The surface that the binder covered on its target, the allosteric (dimerisation) domain-containing protein of 2-isopropylmalate synthase LeuA from Bacillota, was made mostly of β-strands, with helices and loops alongside. It mixed hydrophobic patches with charged and polar side chains. A 65-residue minibinder lay across it with two helices, then a strand that paired with a target strand, and a short tail.

Target sequence: MASTVTETIQSVQYVKNCHVVEENGQIAQVFVEAELPEGDEDERTRTIKSVVRSIIGAVALNHDLQLDYRKIKVVEYKPAEESGLVIHPRIQIGAAFLRRFPRRETVVELHVLGRTAVGTWPSTDNPAQDAYYACVNALAGLGYTGFELVYLEILHNDFANEKIVLLKVKYATVPGGEETLLGVAEIQEDLPLAVVKAVLNAINRRIGLPTRT

Starting binder sequence: MKLTDKQWEKFAESIADKIFKYREKAENGEDVEENKRIVSSLIKFLFLTLLNPDKDLYFYEVDFN

This is the structural model for those sequences.
Amino acid sequence: MASTVTETIQSVQYVKNCHVVEENGQIAQVFVEAELPEGDEDERTRTIKSVVRSIIGAVALNHDLQLDYRKIKVVEYKPAEESGLVIHPRIQIGAAFLRRFPRRETVVELHVLGRTAVGTWPSTDNPAQDAYYACVNALAGLGYTGFELVYLEILHNDFANEKIVLLKVKYATVPGGEETLLGVAEIQEDLPLAVVKAVLNAINRRIGLPTRT
Amino acid sequence: MKLTDKQWEKFAESIADKIFKYREKAENGEDVEENKRIVSSLIKFLFLTLLNPDKDLYFYEVDFN
């Protein structure tokens, strides 16, 4: 029984997934995705407490570790509370493609609130990054600036036969207000489109949260 | 308790960091099949976190007094 701490926690009733965050060789946070039975608030609280106690007990038994309950966050994905209540306009993709003539470049067209902007970027040996910069140039044409790419990765999920863009950007919306945003998109057949989708995935929650100017 | 945008982004970042960790292990030949399976699970979790406009992420913290 040479289970990891993660595997031990995943064996507990109602636990779907577990993610252990370590800092300085110590467990700092434990995120536990649970699929909890339906019930009123009291029943759900009792179930959540039971899950947390079971995790602490299992970790103590199998790994001789004292896990502080305050480090355990039980997470649940629920239907959004009236998420359609505020459907503010989001940036729409008009086009994302590679143009070969008169020069090789990536072209991105974006729309928001009846405005259109086109951004381009010369083709390099990194077509995903080219699409990122073309997208940022289109965003600048719509008045959204302050983006800095931290990384852009193409991930392969062999078990689902998927390729995925994962990118991280820094976004400075106000002086002193820099924040880091992640975006993902599946690559189906069109890499520039997937990159643009990932950029918009990263920023749409922030562009949609601040009220329109 | 619904996460703030900052907490949500930190949660997503921790998932991404783990994806890179286990991907690197698999690329280095360490428990390749198992680490690829972990990466697949984490990618699904990241997608659920970032691409579910119809779902919110809730944290439950327990106080045992």

All structures and binding outcomes described here came from computation, not from measurement. Each variant was made from the template, meaning the best design up to that point.

## Variant 1: K44S

K44S shortened a lysine in the binder's second helix that had no steady partner on the target. Predicted affinity stayed about the same. The serine formed a hydrogen bond with target N157, but a surface bond of this kind may do little more than replace one to water. The starting design remained the template.

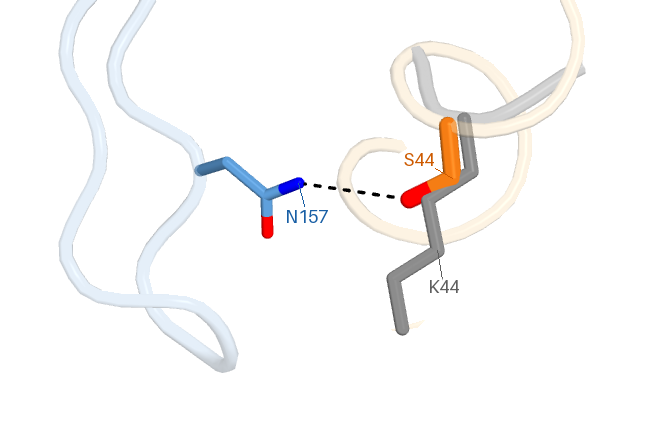
K44S beside target N157, with the old binder laid onto the new pose; in close-ups the old side chain is gray, the new one orange and target residues blue. Throughout, dashed lines are the polar contacts of just the one model drawn; the text goes by what most predictions agree on, which may be fewer bonds.

## Variant 2: F20Y and D56G

F20Y added a hydroxyl to a first-helix ring that rested against target Y151, E153 and L166. D56G removed the side chain of a strand residue that touched target A80 and paired with the backbone of K78. Predicted affinity decreased sharply, and the binder could not be placed with confidence. The hydroxyl may have crowded its site, or glycine may have loosened the strand, but their effects could not be separated. Both edits were dropped.

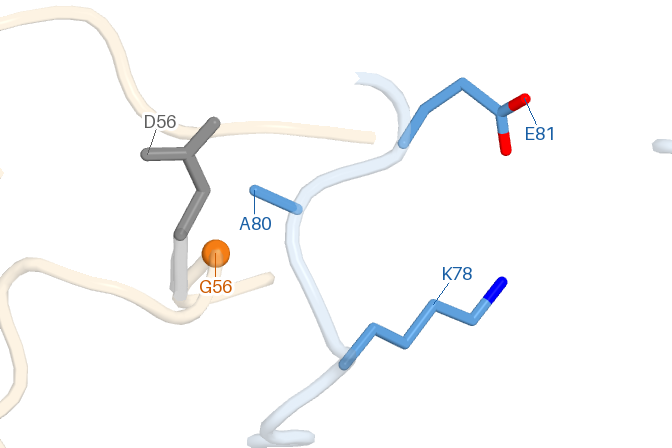
D56G with target K78, A80 and E81.

## Variant 3: E13A

E13A trimmed a first-helix glutamate that leaned on target L182. The modelled interaction was about as strong as before, and the template stood. Alanine only grazed that leucine, suggesting that the longer side chain's packing contributed little.

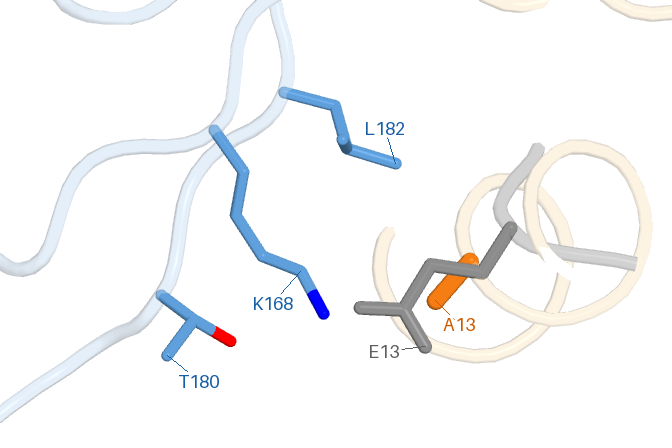
E13A with target K168, T180 and L182.

## Variant 4: K36Y and L50I

In the second helix, K36Y replaced a lysine that formed a salt bridge with target D158. L50I reshaped a leucine that lay against target L182 and V184 while its backbone hydrogen-bonded to N201. The modelled interaction became much weaker, and neither edit was kept. No reliable pose emerged. The cause could have been the missing charge pair, the poorer fit of β-branched isoleucine in a helix, or both.

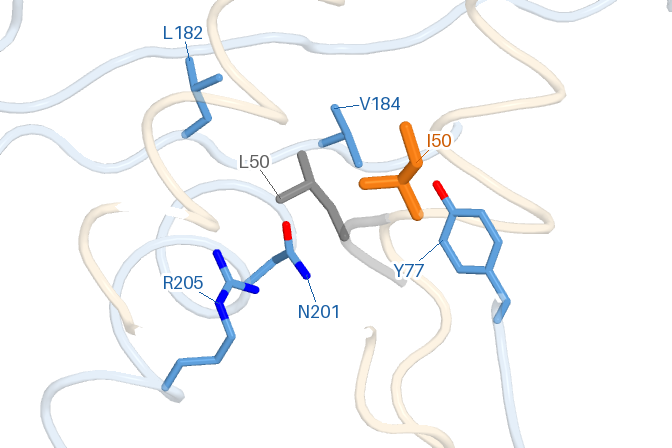
L50I with target Y77, L182, V184, N201 and R205, the variant laid onto the earlier design's pose.

## Variant 5: F20D and L42H

F20D put a carboxylate in place of the ring beside target Y151, E153 and L166, while L42H replaced a second-helix leucine that just reached target H19. A large decrease in predicted affinity ruled the pair out and left the binder's position uncertain. Aspartate plausibly sacrificed nonpolar packing and repelled target E153, although the histidine may also have done harm.

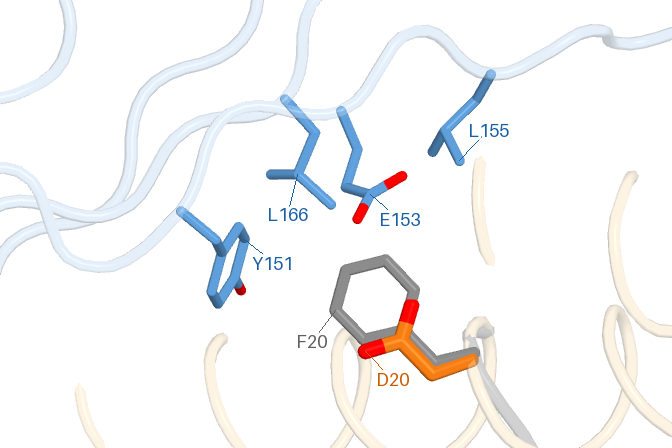
F20D with target Y151, E153, L155 and L166, the variant laid onto the earlier design's pose.

## Variant 6: I43S

I43S replaced a second-helix isoleucine nestled against target L155, N157 and I164. Predicted affinity decreased, so isoleucine stayed. Serine made only glancing contact with target L155 and I164, and along the helix binder S40, L48 and T49 lost contacts with target F159 or Y77. This patch appeared to need nonpolar bulk that a small, polar side chain could not supply.

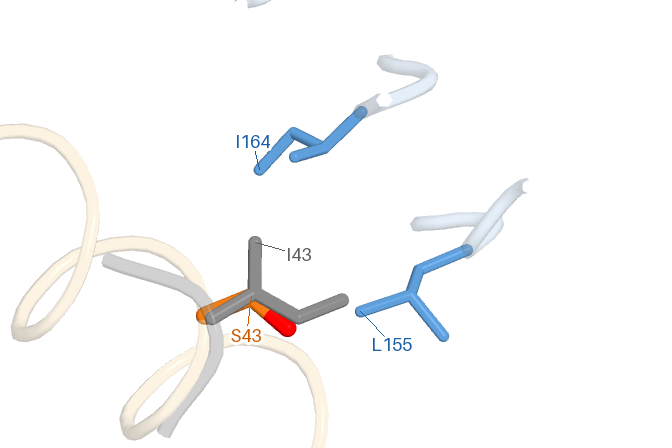
I43S with target L155 and I164, the old binder laid onto the new pose.

## Variant 7: I38N and D56E

I38N placed an amide at a second-helix position with no consistent target contact. D56E lengthened the strand aspartate that touched target A80 and paired with the backbone of K78. The modelled interaction got stronger, and this variant became the template.

Binder N38 settled against target V21 and hydrogen-bonded to the backbone of E22. One turn away, binder E34 gained contacts with target E22, E23 and the backbone of N24. Binder E56 kept the strand pairing, while some contacts with target Y77 and R205 disappeared elsewhere. The new polar network seemed the likelier source of the gain, though this variant alone could not establish that.

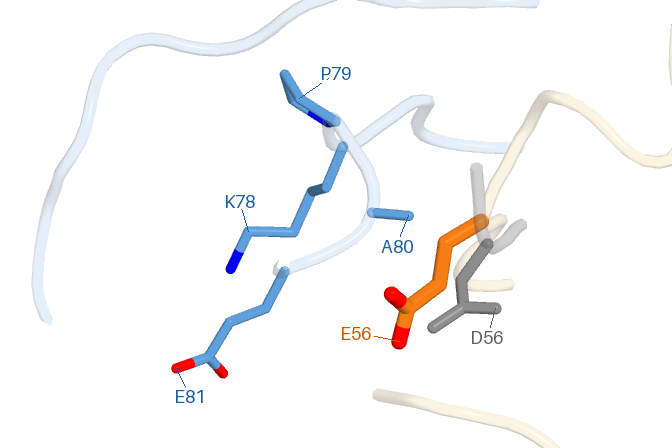
D56E with target K78, P79, A80 and E81.

## Variant 8: N65Q

N65Q extended the binder's terminal residue, which brushed target Y69. There was no appreciable change in predicted affinity, and the edit was set aside. Glutamine found no lasting partner, as might be expected at a mobile chain end.

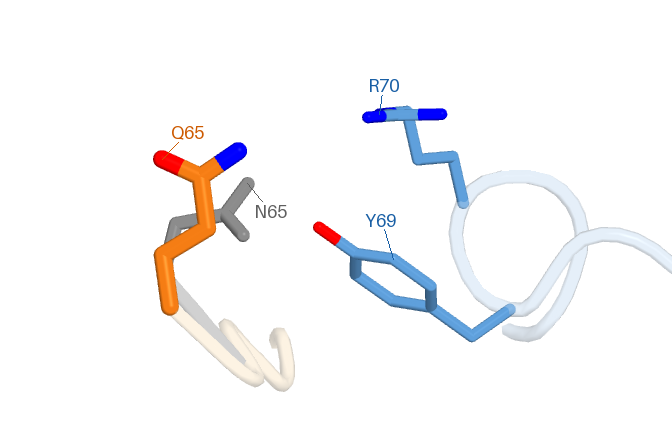
N65Q with target Y69 and R70.

## Variant 9: F45E

F45E exchanged a second-helix ring lying against target H19 and F31 for an acid. Predicted affinity held level, leaving the template unchanged. Glutamate still touched target H19 and hydrogen-bonded to it and to N17, but sat near the like charge of target E33. The new bonds may have roughly offset that repulsion and the lost aromatic packing.

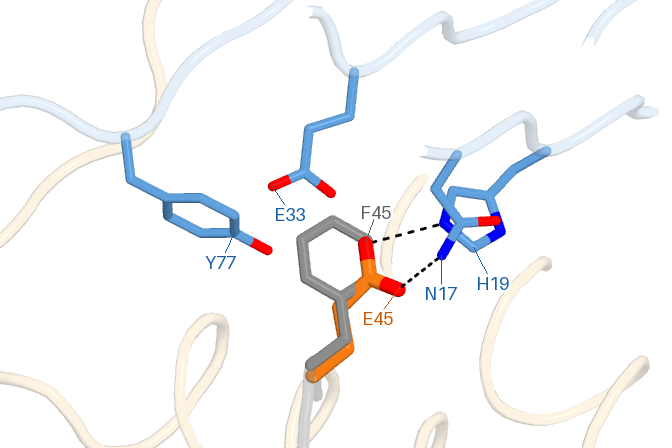
F45E with target N17, H19, E33 and Y77, the old binder laid onto the new pose.

## Variant 10: E56D

E56D restored the original aspartate where the binder's strand paired with target K78. The modelled interaction was essentially unchanged. The backbone bond persisted with either acid. Because this variant differed from the start only by I38N, it pointed to the asparagine as the source of the earlier gain. The template retained E56.

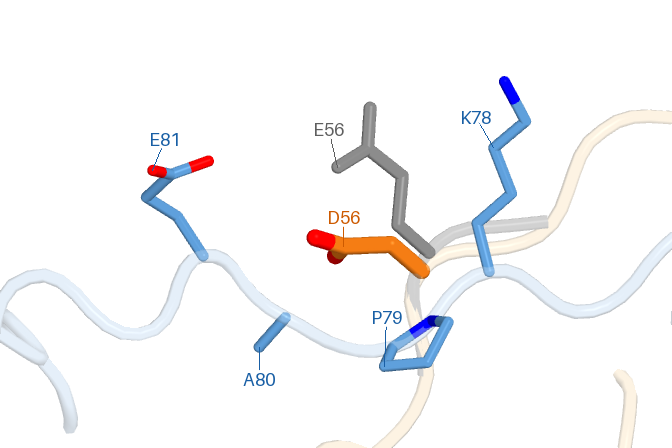
E56D with target K78, P79, A80 and E81.

## Variant 11: A16G and K44D

A16G removed a first-helix methyl group in light contact with target Y151, L166 and L182. K44D reversed the charge of a lysine that, in this template, skimmed target H19 and N157. Together they left predicted affinity about where it was, and neither was adopted. Glycine kept only a faint contact with target L166. Aspartate hydrogen-bonded to target N157, as serine had, but lay near the acidic target E162. Again, that bond brought no evident benefit.

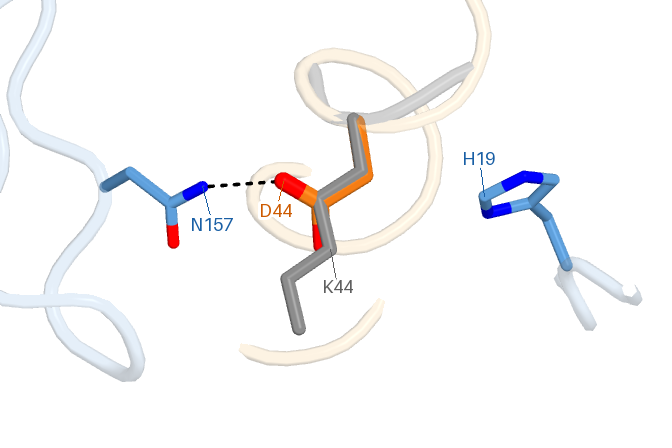
K44D with target H19 and N157.

## Variant 12: E61M and D63S

In the binder's tail, E61M replaced a glutamate salt-bridged to target K73, and D63S replaced an aspartate at the fringe of target K49 and Y69. The modelled interaction grew neither stronger nor weaker, so the template stood. Methionine made no stable contact, whereas the serine's backbone hydrogen-bonded to target K49. Either the salt bridge was worth little or the new contacts compensated for it.

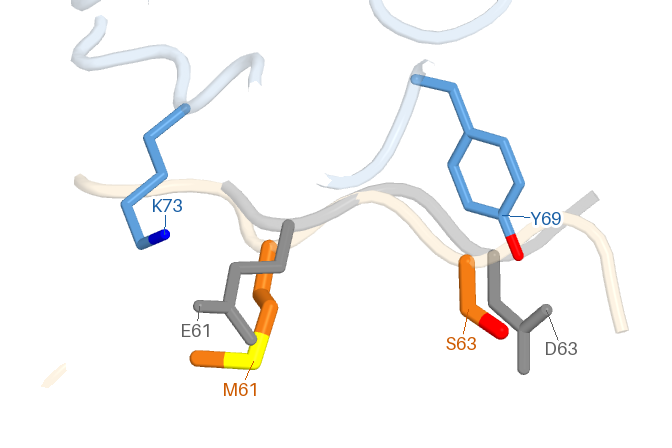
D63S and E61M with target Y69 and K73.

## Variant 13: Y60R

Y60R replaced a strand tyrosine that lay against target I48 and E76, hydrogen-bonded to the latter and paired with the backbone of V74. The modelled interaction got weaker, and the edit was rejected. Arginine preserved the pairing and the packing partners and formed salt bridges with target E41 and E76, but it also approached target R44. Repulsion there, or the loss of a flat aromatic surface, probably outweighed the new charge pairs.

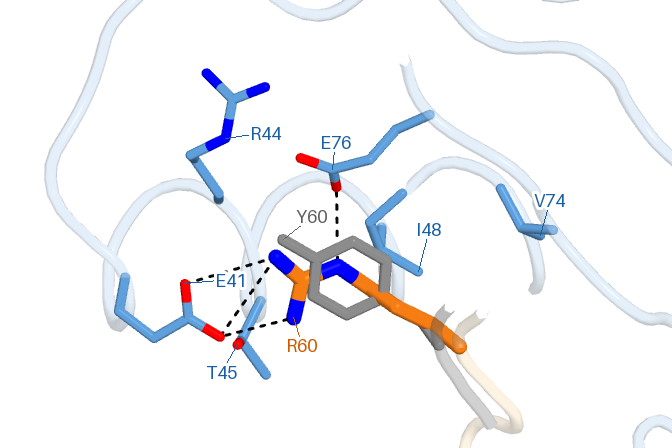
Y60R with target E41, R44, T45, I48, V74 and E76.

## Variant 14: D5E and K55E

D5E lengthened a first-helix aspartate paired with target R206. K55E reversed the charge of a strand lysine that bridged to target E33 and rested on Y77. Predicted affinity was much the same, and neither edit was carried forward. Binder E5 scarcely reached target R205 and R206, while binder E55 lay along target Y77 and K78. The original salt bridges therefore seemed dispensable.

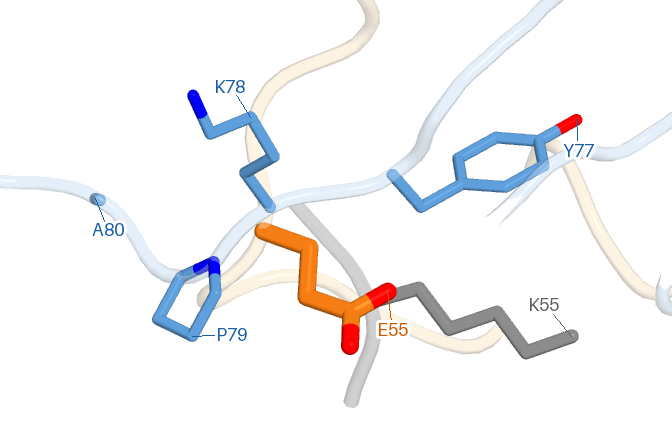
K55E with target Y77, K78, P79 and A80, the old binder laid onto the new pose.

## Variant 15: F45L

F45L substituted a smaller, aliphatic side chain for the ring against target H19 and F31. Predicted affinity increased, making this the new template. Leucine kept both partners. Elsewhere, binder W8, K36 and L48 gained packing against target R205, D158 and E33, respectively, while some other contacts lapsed. Leucine may have let the helices seat more comfortably while preserving nonpolar contact that glutamate had given up, but its own contacts did not explain the gain.

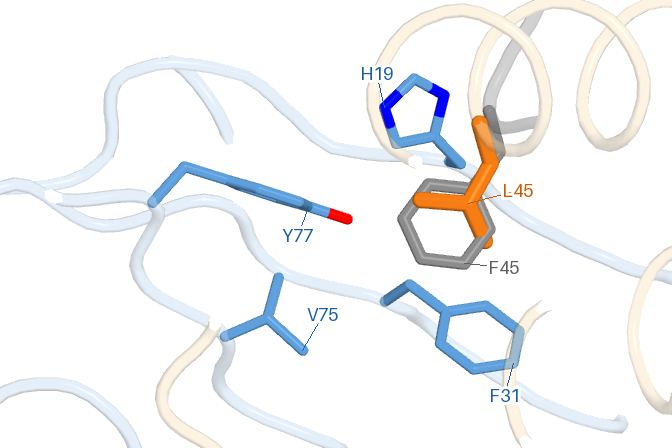
F45L with target H19, F31, V75 and Y77.

## Variant 16: L57M

L57M changed a strand leucine that covered target V75 and Y77. The modelled interaction remained comparable, and leucine was retained. Methionine covered the same residues, suggesting that either hydrophobic shape could serve.

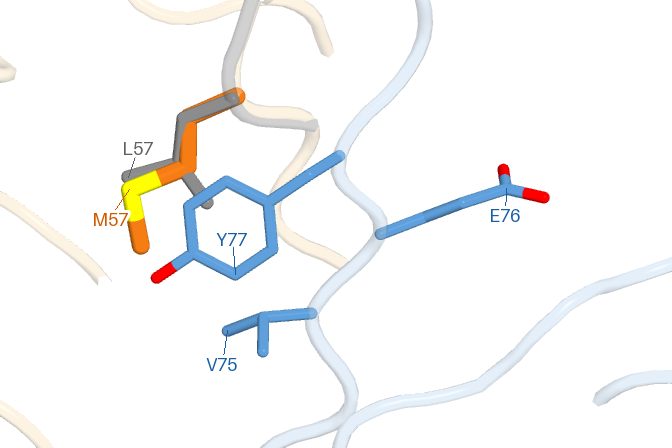
L57M with target V75, E76 and Y77.

## Variant 17: D5F and T49I

D5F replaced the first-helix aspartate, now salt-bridged to target R205, and T49I replaced a second-helix threonine hydrogen-bonded to target Y77. No clear shift in predicted affinity followed, and the template was kept. Phenylalanine lay against target L181 and R206, while isoleucine hardly met target Y77. Added nonpolar contact may have balanced the lost polar bonds.

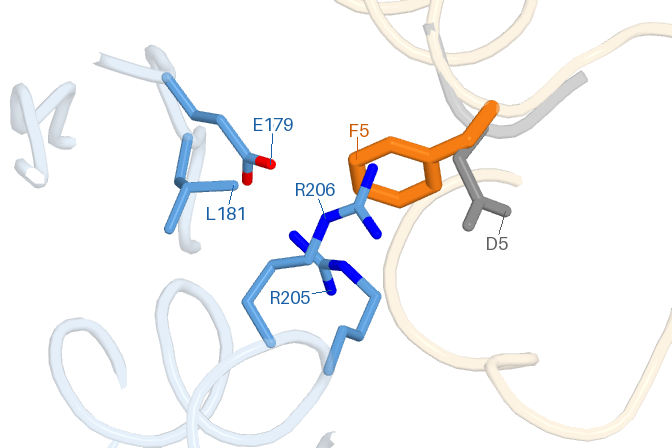
D5F with target E179, L181, R205 and R206.

## Variant 18: L45F and P53Q

L45F returned phenylalanine to the site where leucine touched target H19 and F31. P53Q replaced a loop proline in marginal contact with target R205. Predicted affinity roughly matched that of the template, which stayed in place. The ring reached target V75 as well as H19 and F31, and glutamine hydrogen-bonded to the backbone of target N201. Since leucine had outperformed phenylalanine as a single edit, P53Q may have offset the reversal, but it was never tried alone.

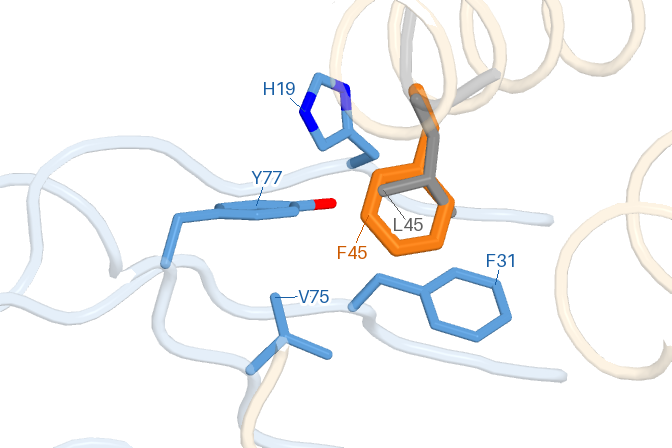
L45F with target H19, F31, V75 and Y77.

## The resulting design

The best design was variant 15, which carried I38N, F45L and D56E. Its predicted affinity was far higher than that of the starting binder, and its interface was modelled with confidence.

Final binder sequence: MKLTDKQWEKFAESIADKIFKYREKAENGEDVEENKRNVSSLIKLLFLTLLNPDKELYFYEVDFN

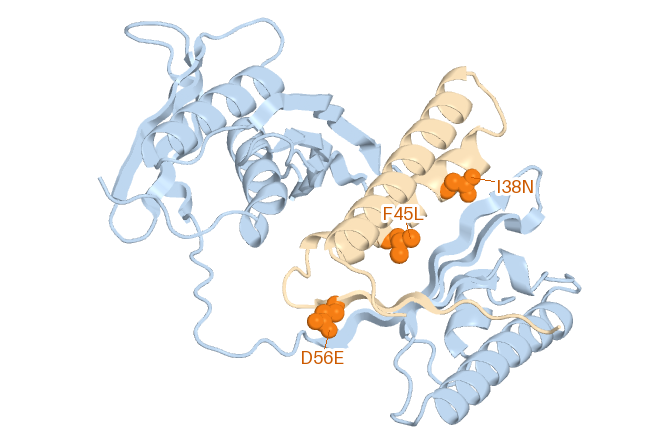
The whole final complex, with the target pale blue, the binder pale orange and the side chains that differ from the start as orange spheres.

## What the predictions favored

The clearest preferences lay at four binder positions. The predictions favored asparagine at 38, within hydrogen-bonding reach of the target backbone at E22, and nonpolar bulk at 43, against target L155 and I164. At 45, beside target H19 and F31, leucine was preferred to phenylalanine, with glutamate only matching the ring. At 60, against target I48 and E76, tyrosine was preferred to arginine.

Around these positions, binder L46, F47, L50 and L51 covered the hydrophobic surface near target V184, and the binder's strand paired with the target backbone from V74 to K78. Keeping binder F20, K36, L42 and L50, and avoiding glycine at 56, also looked prudent, although the large predicted losses there all came from paired edits.

Binder positions 5, 13, 44, 55, 61, 63 and 65 tolerated the changes tried, and an added hydrogen bond or salt bridge was no guarantee of higher predicted affinity. Overall, the predictions favored well-fitted hydrophobic side chains, an intact strand pairing and an amide directed at the target's backbone. They disfavored a small polar residue on the hydrophobic patch at target L155 and a positive charge in place of the aromatic ring beside target R44.